User: A tyrosine sits among the greasy side chains of a helical patch on my target, the SCP2 domain-containing protein from a Thorarchaeota archaeon. I have a 91-residue minibinder aimed at that patch.

Target: MKRSLRSELDMAGRPQAGKYIEDKSAFVICSGQGIWMSREKVLAHLKEIAKRFDDPKIQKRFVGYNKTLQFVFPDINTSMYLKIGDGKVLAVGEGVVPSELQVTMDSTVFLGIMAKTESPMAAYSAGKLKTKGEVPDLLKLQKLLL

Starting binder: NLSKKEKLRKLRDIFLEFIDKFWEHLLKNYPDDDELQIEFMKFFFEFEEADEDEVEDFFERFFRQFPDYFKDFDKEELERYLNAFEDLMKQ

Modelled complex:
Amino acid sequence: MKRSLRSELDMAGRPQAGKYIEDKSAFVICSGQGIWMSREKVLAHLKEIAKRFDDPKIQKRFVGYNKTLQFVFPDINTSMYLKIGDGKVLAVGEGVVPSELQVTMDSTVFLGIMAKTESPMAAYSAGKLKTKGEVPDLLKLQKLLL
Amino acid sequence: NLSKKEKLRKLRDIFLEFIDKFWEHLLKNYPDDDELQIEFMKFFFEFEEADEDEVEDFFERFFRQFPDYFKDFDKEELERYLNAFEDLMKQ
Repeated sequence: MKRSLRSELDMAGRPQAGKYIEDKSAFVICSGQGIWMSREKVLAHLKEIAKRFDDPKIQKRFVGYNKTLQFVFPDINTSMYLKIGDGKVLAVGEGVVPSELQVTMDSTVFLGIMAKTESPMAAYSAGKLKTKGEVPDLLKLQKLLL
Repeated sequence: NLSKKEKLRKLRDIFLEFIDKFWEHLLKNYPDDDELQIEFMKFFFEFEEADEDEVEDFFERFFRQFPDYFKDFDKEELERYLNAFEDLMKQ
């Protein structure tokens, strides 16, 4: 994992893997493809989680629940959120917003948890997952994700 | 010949594995008991904040705080964790 100069240029539009450079100069060298792919995978998972609110059992569990769940992914320099209002997802978005619950983990840890190859409690004990918020809110998040 | 610090670290690792399996057990067998699950999560966070030398006290407290929920836990797994913990305590 050599130093990789991560460009501040537009990483969202750059197809990576097979086509860059060369030599010249453009200057986003080798850099953001893993980040861009991880970002898309994470966002796709959050959108799938939002679709779980089509299930009446999930809706009922979140009746009267009006809170925002913030996700922070330092490895890809990205934050995302789910805004929940009374049994519905009102928004899935990117950025940092006021929130009652925040979880911080590398995107690879999140993907492992969603794939059930990594335990959230084990990740927390290893320092790979950090939380801020009340335990009842953490429980609701756990049940929504898994 | 484990150092005291290495012994405590191994005890912590065994207990964390046990905690993780017990959490799976609660989610599977008591899926709608949110109060129980919240109480267990609080126990877990208290343990994570505790000093390294408190692991034995938390292990004993685990059985006293959640006594009714070990009767339907996997008996072979329970015996493995008890034996592994006790074997390390003898060292």

How do they meet?

Expert: All structures and binding outcomes here are computed, and none has been measured. The binder's second helix lies across the target's Met121, Tyr124, Val135, Leu138 and Leu139. Its first helix reaches Ser119, Met121, Ser125 and Gln142, while the connecting loop approaches Arg61 and Lys143. Each mutant is compared with the parent sequence, meaning the best design so far.

User: The binder's loop residue Pro31 makes a backbone hydrogen bond to the target's Lys143, and Phe44 in helix 2 rests against Met121 and Tyr124. Is P31D+F44L predicted to be better, worse or the same?

Expert: Far worse. Asp31 keeps the backbone bond and forms salt bridges with Arg61 and Lys143, but Leu44 reaches only Met121. The binder's Phe40 also loses Met121, and its Asp32 loses Arg61. Lost aromatic packing against Tyr124 is a plausible cause, though the substitutions are not separated.

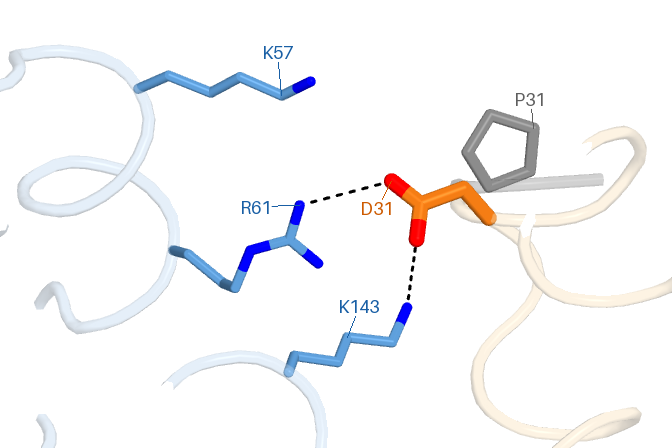
P31D beside the target's Lys57, Arg61 and Lys143, with the old side chain gray, the new one orange and target residues blue. The close-ups each come from a single predicted structure, whose polar contacts are dashed; only those that persist from model to model count as bonds in the text.

User: Trp23 in binder helix 1 touches Met121, Leu139 and Gln142, and Met41 in helix 2 touches Val135, Leu138 and Leu139. How does W23Q+M41F change affinity?

Expert: The prediction is a large drop. Gln23 keeps Met121 and hydrogen-bonds to Gln142, while Phe41 adds Met121 and Gln142 to its contacts. However, the binder's Asp34, Gln37 and Ile38 lose their links to Arg61, Lys143 and Val135, respectively. A rigid ring at 41 may displace its neighbors, but either substitution could be responsible.

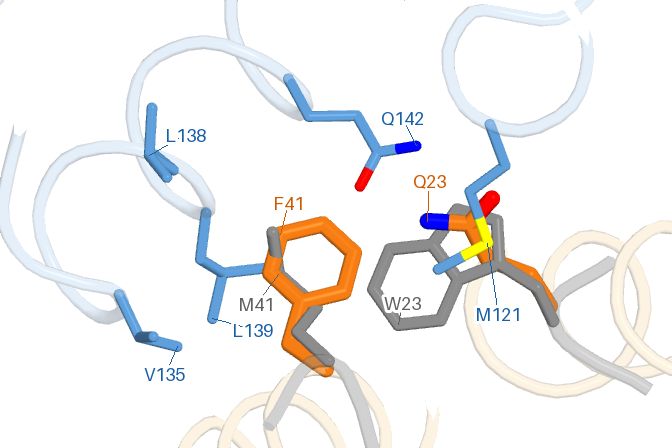
W23Q+M41F with the target's Met121, Val135, Leu138, Leu139 and Gln142.

User: Does F44I alone, replacing the ring that lies against Met121 and Tyr124, make the binder stickier?

Expert: No, it is predicted to be much less sticky, and no reliable binding arrangement emerges. Isoleucine is hydrophobic too, but shorter and branched near the backbone, so it probably cannot stand in for a flat ring.

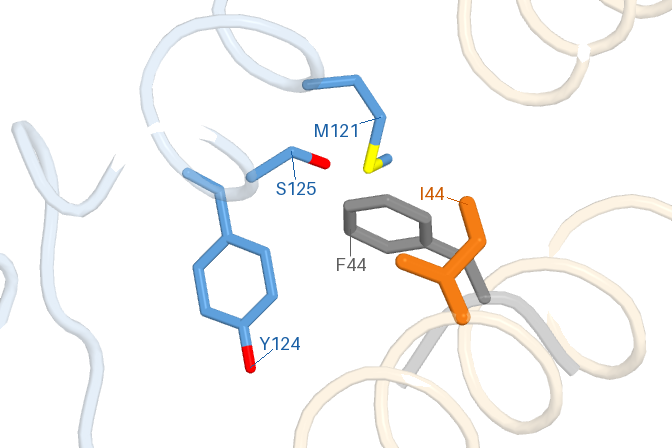
F44I near the target's Met121, Tyr124 and Ser125.

User: Asp20 in binder helix 1 hydrogen-bonds to the target's Ser119. Following D20H, how does binding compare with the parent sequence?

Expert: It binds better in the model. His20 trades Ser119 for a hydrogen bond to Ser125 and settles against Met121 and Ala122. A ring that can both pack and hydrogen-bond seems to suit this partly greasy edge better than a carboxylate, even though the Asp32 salt bridge and Ile38's contact with Val135 drop out. D20H joins the parent sequence.

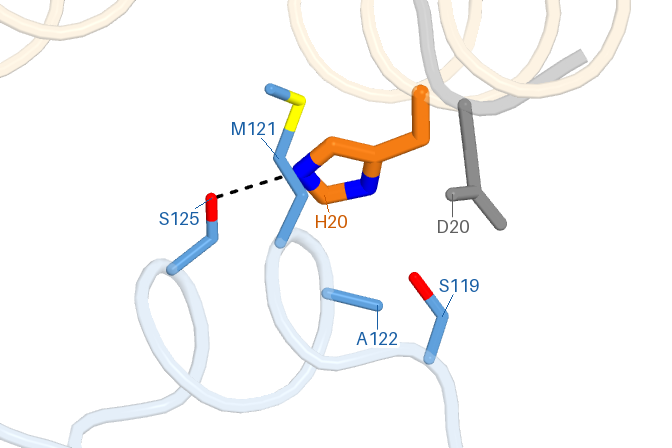
D20H with the target's Ser119, Met121, Ala122 and Ser125.

User: Asn1, at the binder's tip, has no lasting contact with the target. Will the target be bound less tightly after N1H?

Expert: No, about equally tightly by prediction. His1 also stays clear of the target, which likely explains the indifference. Asn1 remains.

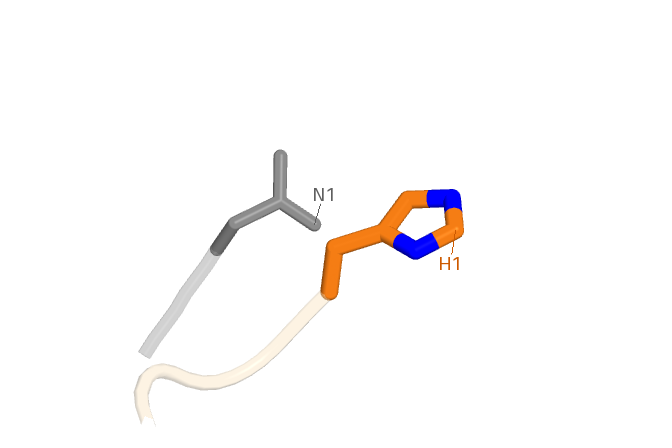
N1H, with no target residue near enough to draw.

User: True or false: F44Y, adding a hydroxyl to the ring against Met121 and Tyr124, makes the binder hold less tightly.

Expert: True, much less tightly in the prediction, with no trustworthy placement on the target. The hydroxyl may lack room or a polar partner. Together with the leucine and isoleucine mutants, this suggests that position 44 needs phenylalanine's particular shape and nonpolar tip.

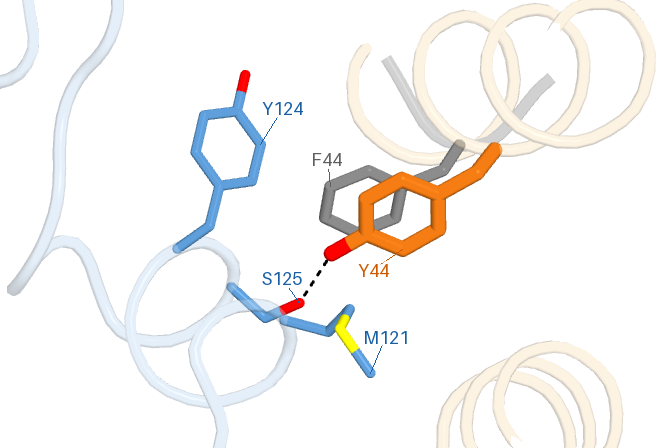
F44Y near the target's Met121, Tyr124 and Ser125.

User: Pro31 bonds to Lys143 through its backbone. Is P31E better, worse or the same?

Expert: The same, as computed. Glu31 preserves that bond, which needs no particular side chain, and adds no steady contact. Pro31 stays.

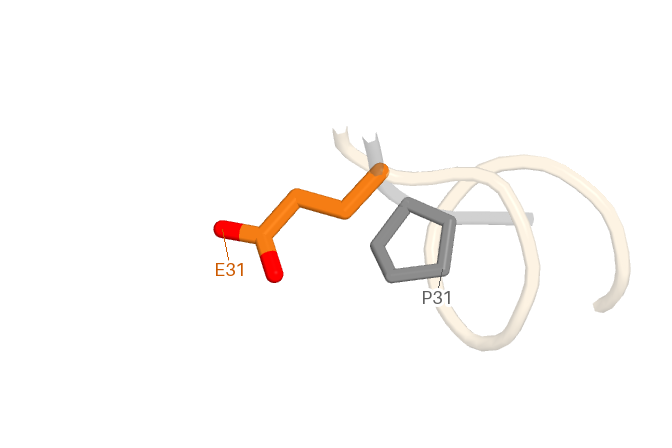
P31E, with no target residue close enough to show.

User: Phe45 in binder helix 2 nestles against Tyr124, Val135 and Leu138. How does F45I change affinity?

Expert: It probably lowers it, according to the model. Ile45 only grazes those residues, and the binder's Phe40 loses Met121. The shorter side chain seems unable to fill the space between the target's helices.

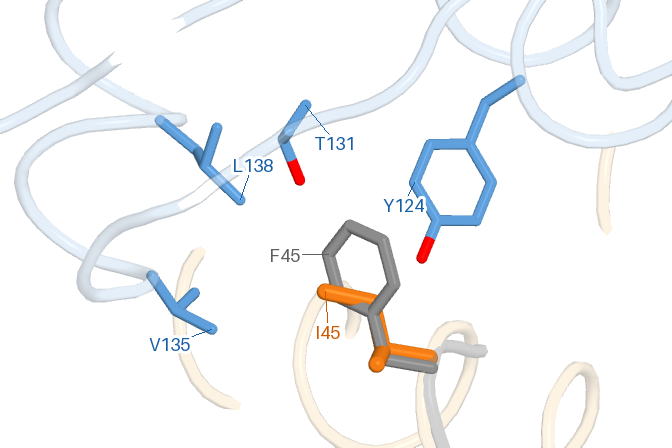
F45I with the target's Tyr124, Thr131, Val135 and Leu138.

User: Does P31E+Q91S make the binder stickier? Pro31 has its backbone bond to Lys143, and the terminal Gln91 has no steady partner on the target.

Expert: No, it is predicted to be about equally sticky. The backbone bond persists and Ser91 stays off the interface, so little changes. Neither substitution is kept.

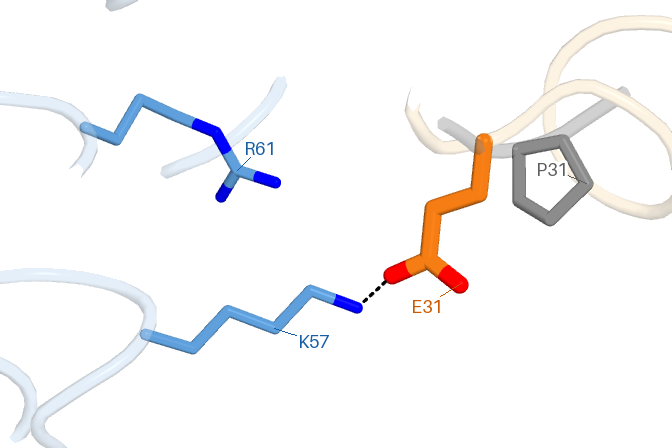
P31E near the target's Lys57 and Arg61.

User: Trp23 now touches Met121 and Gln142. Glu48 in binder helix 2 lies against Tyr124 and Ser125 and hydrogen-bonds to the serine. Following W23N+E48M, how does the binder compare?

Expert: It is predicted to bind better than the parent sequence. Asn23 keeps Met121 and hydrogen-bonds to Gln142. Met48 gives up the hydrogen bond but still lies against Tyr124 and Ser125. The binder's Leu27 now reaches Lys143, and its Met41 reaches Gln142.

Methionine may suit the tyrosine ring better than a charge does, and a smaller residue at 23 may let neighbors close in. Gln23 makes the same contacts in the poorly performing W23Q+M41F, so those contacts alone guarantee nothing. The credit belongs to the pair, and both substitutions join D20H in the parent sequence.

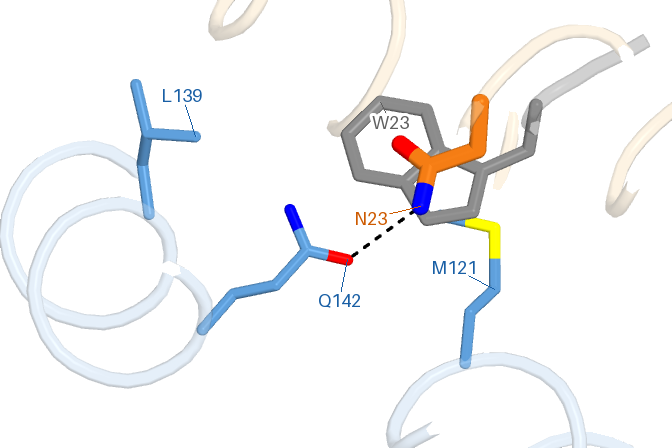
W23N with the target's Met121, Leu139 and Gln142.

User: Met41 now touches Val135, Leu138, Leu139 and Gln142, while Lys90 in binder helix 4 has no steady target contact. Will the target be bound less tightly after M41L+K90N?

Expert: No, equally tightly in the model. Leu41 retains Val135 and Leu139 but lets go of Leu138 and Gln142, and Asn90 makes no contact. The retained packing may be what matters most here. The parent sequence stands.

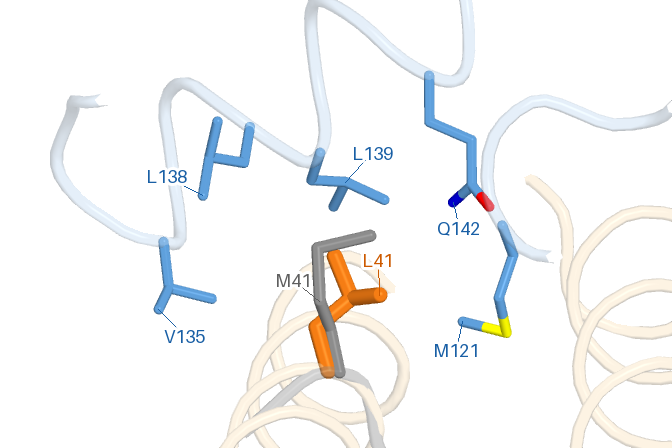
M41L with the target's Met121, Val135, Leu138, Leu139 and Gln142.

User: True or false: M41L+K75P binds less tightly. It changes the same interface methionine and Lys75, a helix 4 residue with no steady hold on the target.

Expert: False; predicted binding is roughly equal. Leu41 again rests on Val135 and Leu139, and Pro75 is off the interface. Proline can disrupt a helix, so this says little about the fold's stability. Neither is adopted.

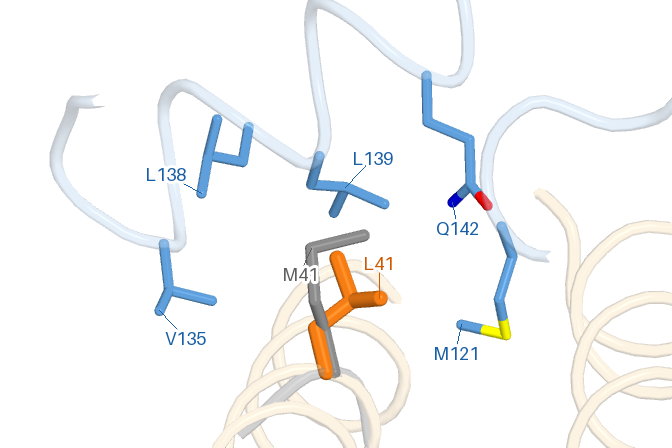
M41L amid the target's Met121, Val135, Leu138, Leu139 and Gln142.

User: Asn83, also in helix 4, makes no regular target contact. Is M41L+N83D better, worse or the same?

Expert: The same, by prediction. Leu41 behaves as before, and Asp83 finds no partner for its charge. The binder's Leu27 picks up Gln142 without evident benefit, and the parent sequence is unchanged.

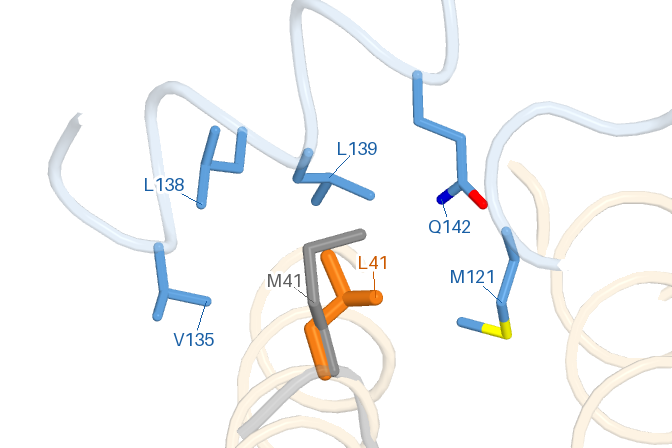
M41L near the target's Met121, Val135, Leu138, Leu139 and Gln142.

User: Glu24 is in binder helix 1 but has no stable contact with the target. How does E24Q+M41L change affinity?

Expert: The model suggests it leaves it unchanged. Gln24 makes no contact either, so that charge appears dispensable, and Leu41 keeps Val135 and Leu139. Neither carries forward.

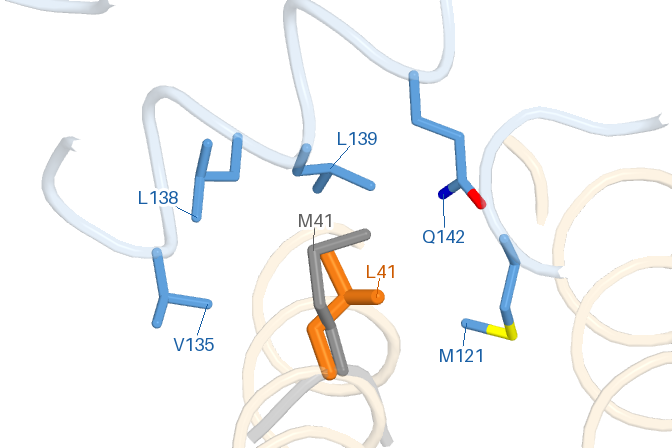
M41L facing the target's Met121, Val135, Leu138, Leu139 and Gln142.

User: The binder's Lys42, next to Met41 in helix 2, leans on Val135. Does M41L+K42R make it stickier?

Expert: No, about equally sticky as modelled. Leu41 holds its usual partners, and Arg42 leans on Val135 as lysine does, with no new salt bridge. The parent sequence stays.

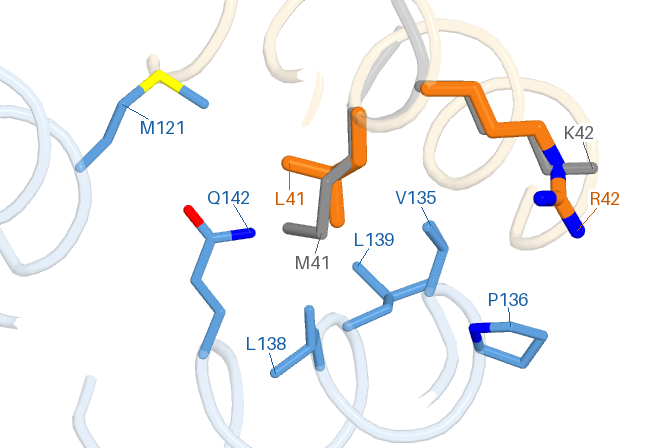
M41L+K42R with the target's Met121, Val135, Pro136, Leu138, Leu139 and Gln142.

User: Following K42R alone at that Val135 contact, how does the binder compare?

Expert: It is expected to bind comparably. Arg42 still touches Val135, probably through the hydrocarbon stem that both side chains offer. Lys42 remains.

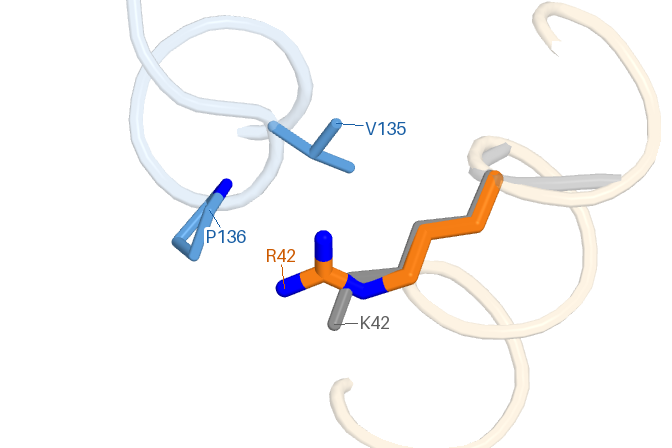
K42R beside the target's Val135 and Pro136.

User: Pro31 still has its backbone bond to Lys143. Will the target be bound less tightly after P31E in the current parent sequence?

Expert: No, equally tightly by prediction. Glu31 keeps that bond and this time forms salt bridges with the target's Lys57 and Arg61, while the binder's Leu27 reaches Leu146. Exposed ion pairs compete with water, which may be why they add so little. Pro31 is retained.

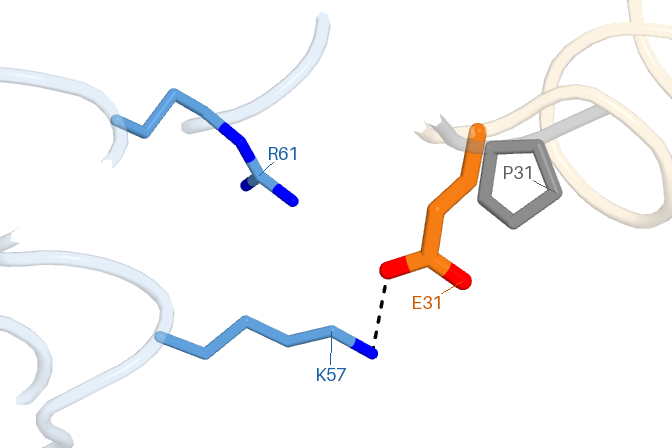
P31E with the target's Lys57 and Arg61.

User: True or false: M41L by itself, replacing the methionine against Val135, Leu138, Leu139 and Gln142, binds less tightly.

Expert: False; computed binding is roughly equal. Leu41 again touches only Val135 and Leu139, which appears sufficient. Its neutrality in the paired mutants is therefore unlikely to hide a gain cancelling a loss. Met41 stays.

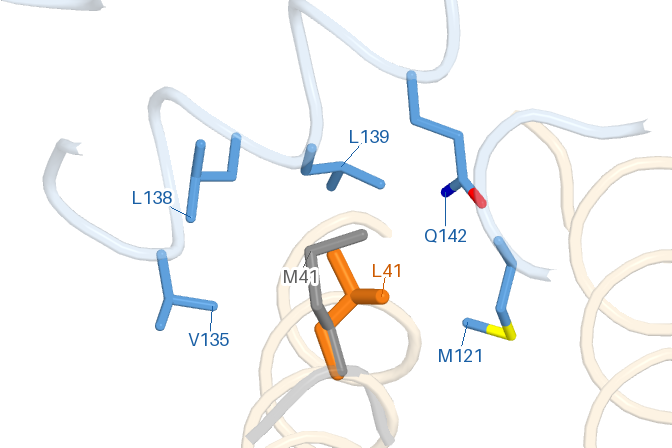
M41L alongside the target's Met121, Val135, Leu138, Leu139 and Gln142.

User: Leu16 in binder helix 1 rests on Ser125, and Pro31 bonds to Lys143 through its backbone. Is L16A+P31A better, worse or the same?

Expert: Worse, in the prediction. Ala16 no longer reaches the target, while Ala31 keeps the backbone bond and the binder's Leu27 gains Gln142. Since position 31 tolerates glutamate, shortening Leu16 is the likelier cause, but it is not tested alone.

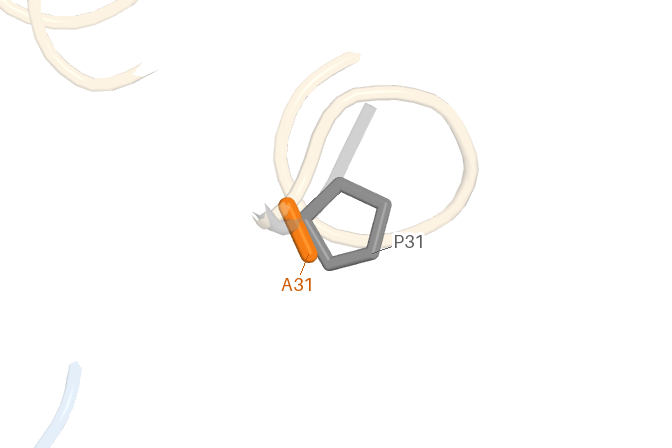
P31A, with no target residue within drawing range.

User: Which design comes out best, and what does this target want from a binder?

Expert: The best is D20H+W23N+E48M, predicted to bind better than the starting binder, with a confidently modelled interface.

Final binder: NLSKKEKLRKLRDIFLEFIHKFNEHLLKNYPDDDELQIEFMKFFFEFMEADEDEVEDFFERFFRQFPDYFKDFDKEELERYLNAFEDLMKQ

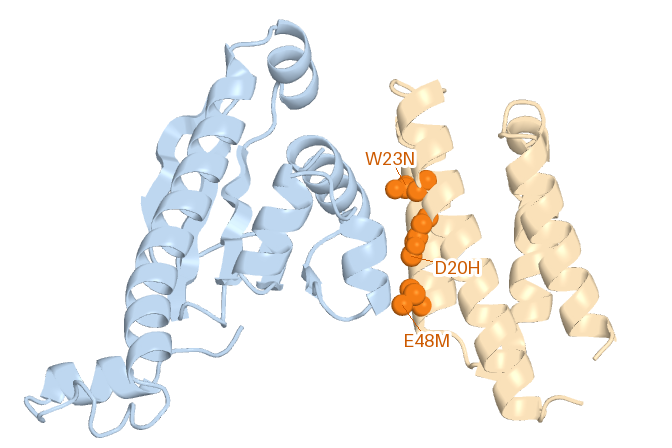
The whole final complex, with the target pale blue, the binder pale orange and side chains that differ from the start as orange spheres.

The predictions favor a hydrophobic center on binder helix 2: Phe44 against the target's Met121 and Tyr124, and Phe45 against Tyr124, Val135 and Leu138. Position 41 takes methionine or leucine against Val135 and Leu139, and position 42 takes lysine or arginine.

Around that center, they favor His20, which packs on Met121 and Ala122 and bonds to Ser125, and the pairing of a small polar Asn23 by Gln142 with a nonpolar Met48 by Tyr124. Leu16 is probably worth keeping. The binder's Asp34, Gln37 and Ile38 also contact the stretch from Val135 to Lys143, though no mutant tests them.

They disfavor isoleucine at 44 or 45 and tyrosine at 44, and cast suspicion on leucine at 44 and phenylalanine at 41. Extra negative charge at 31 and changes away from the interface bring no predicted gain.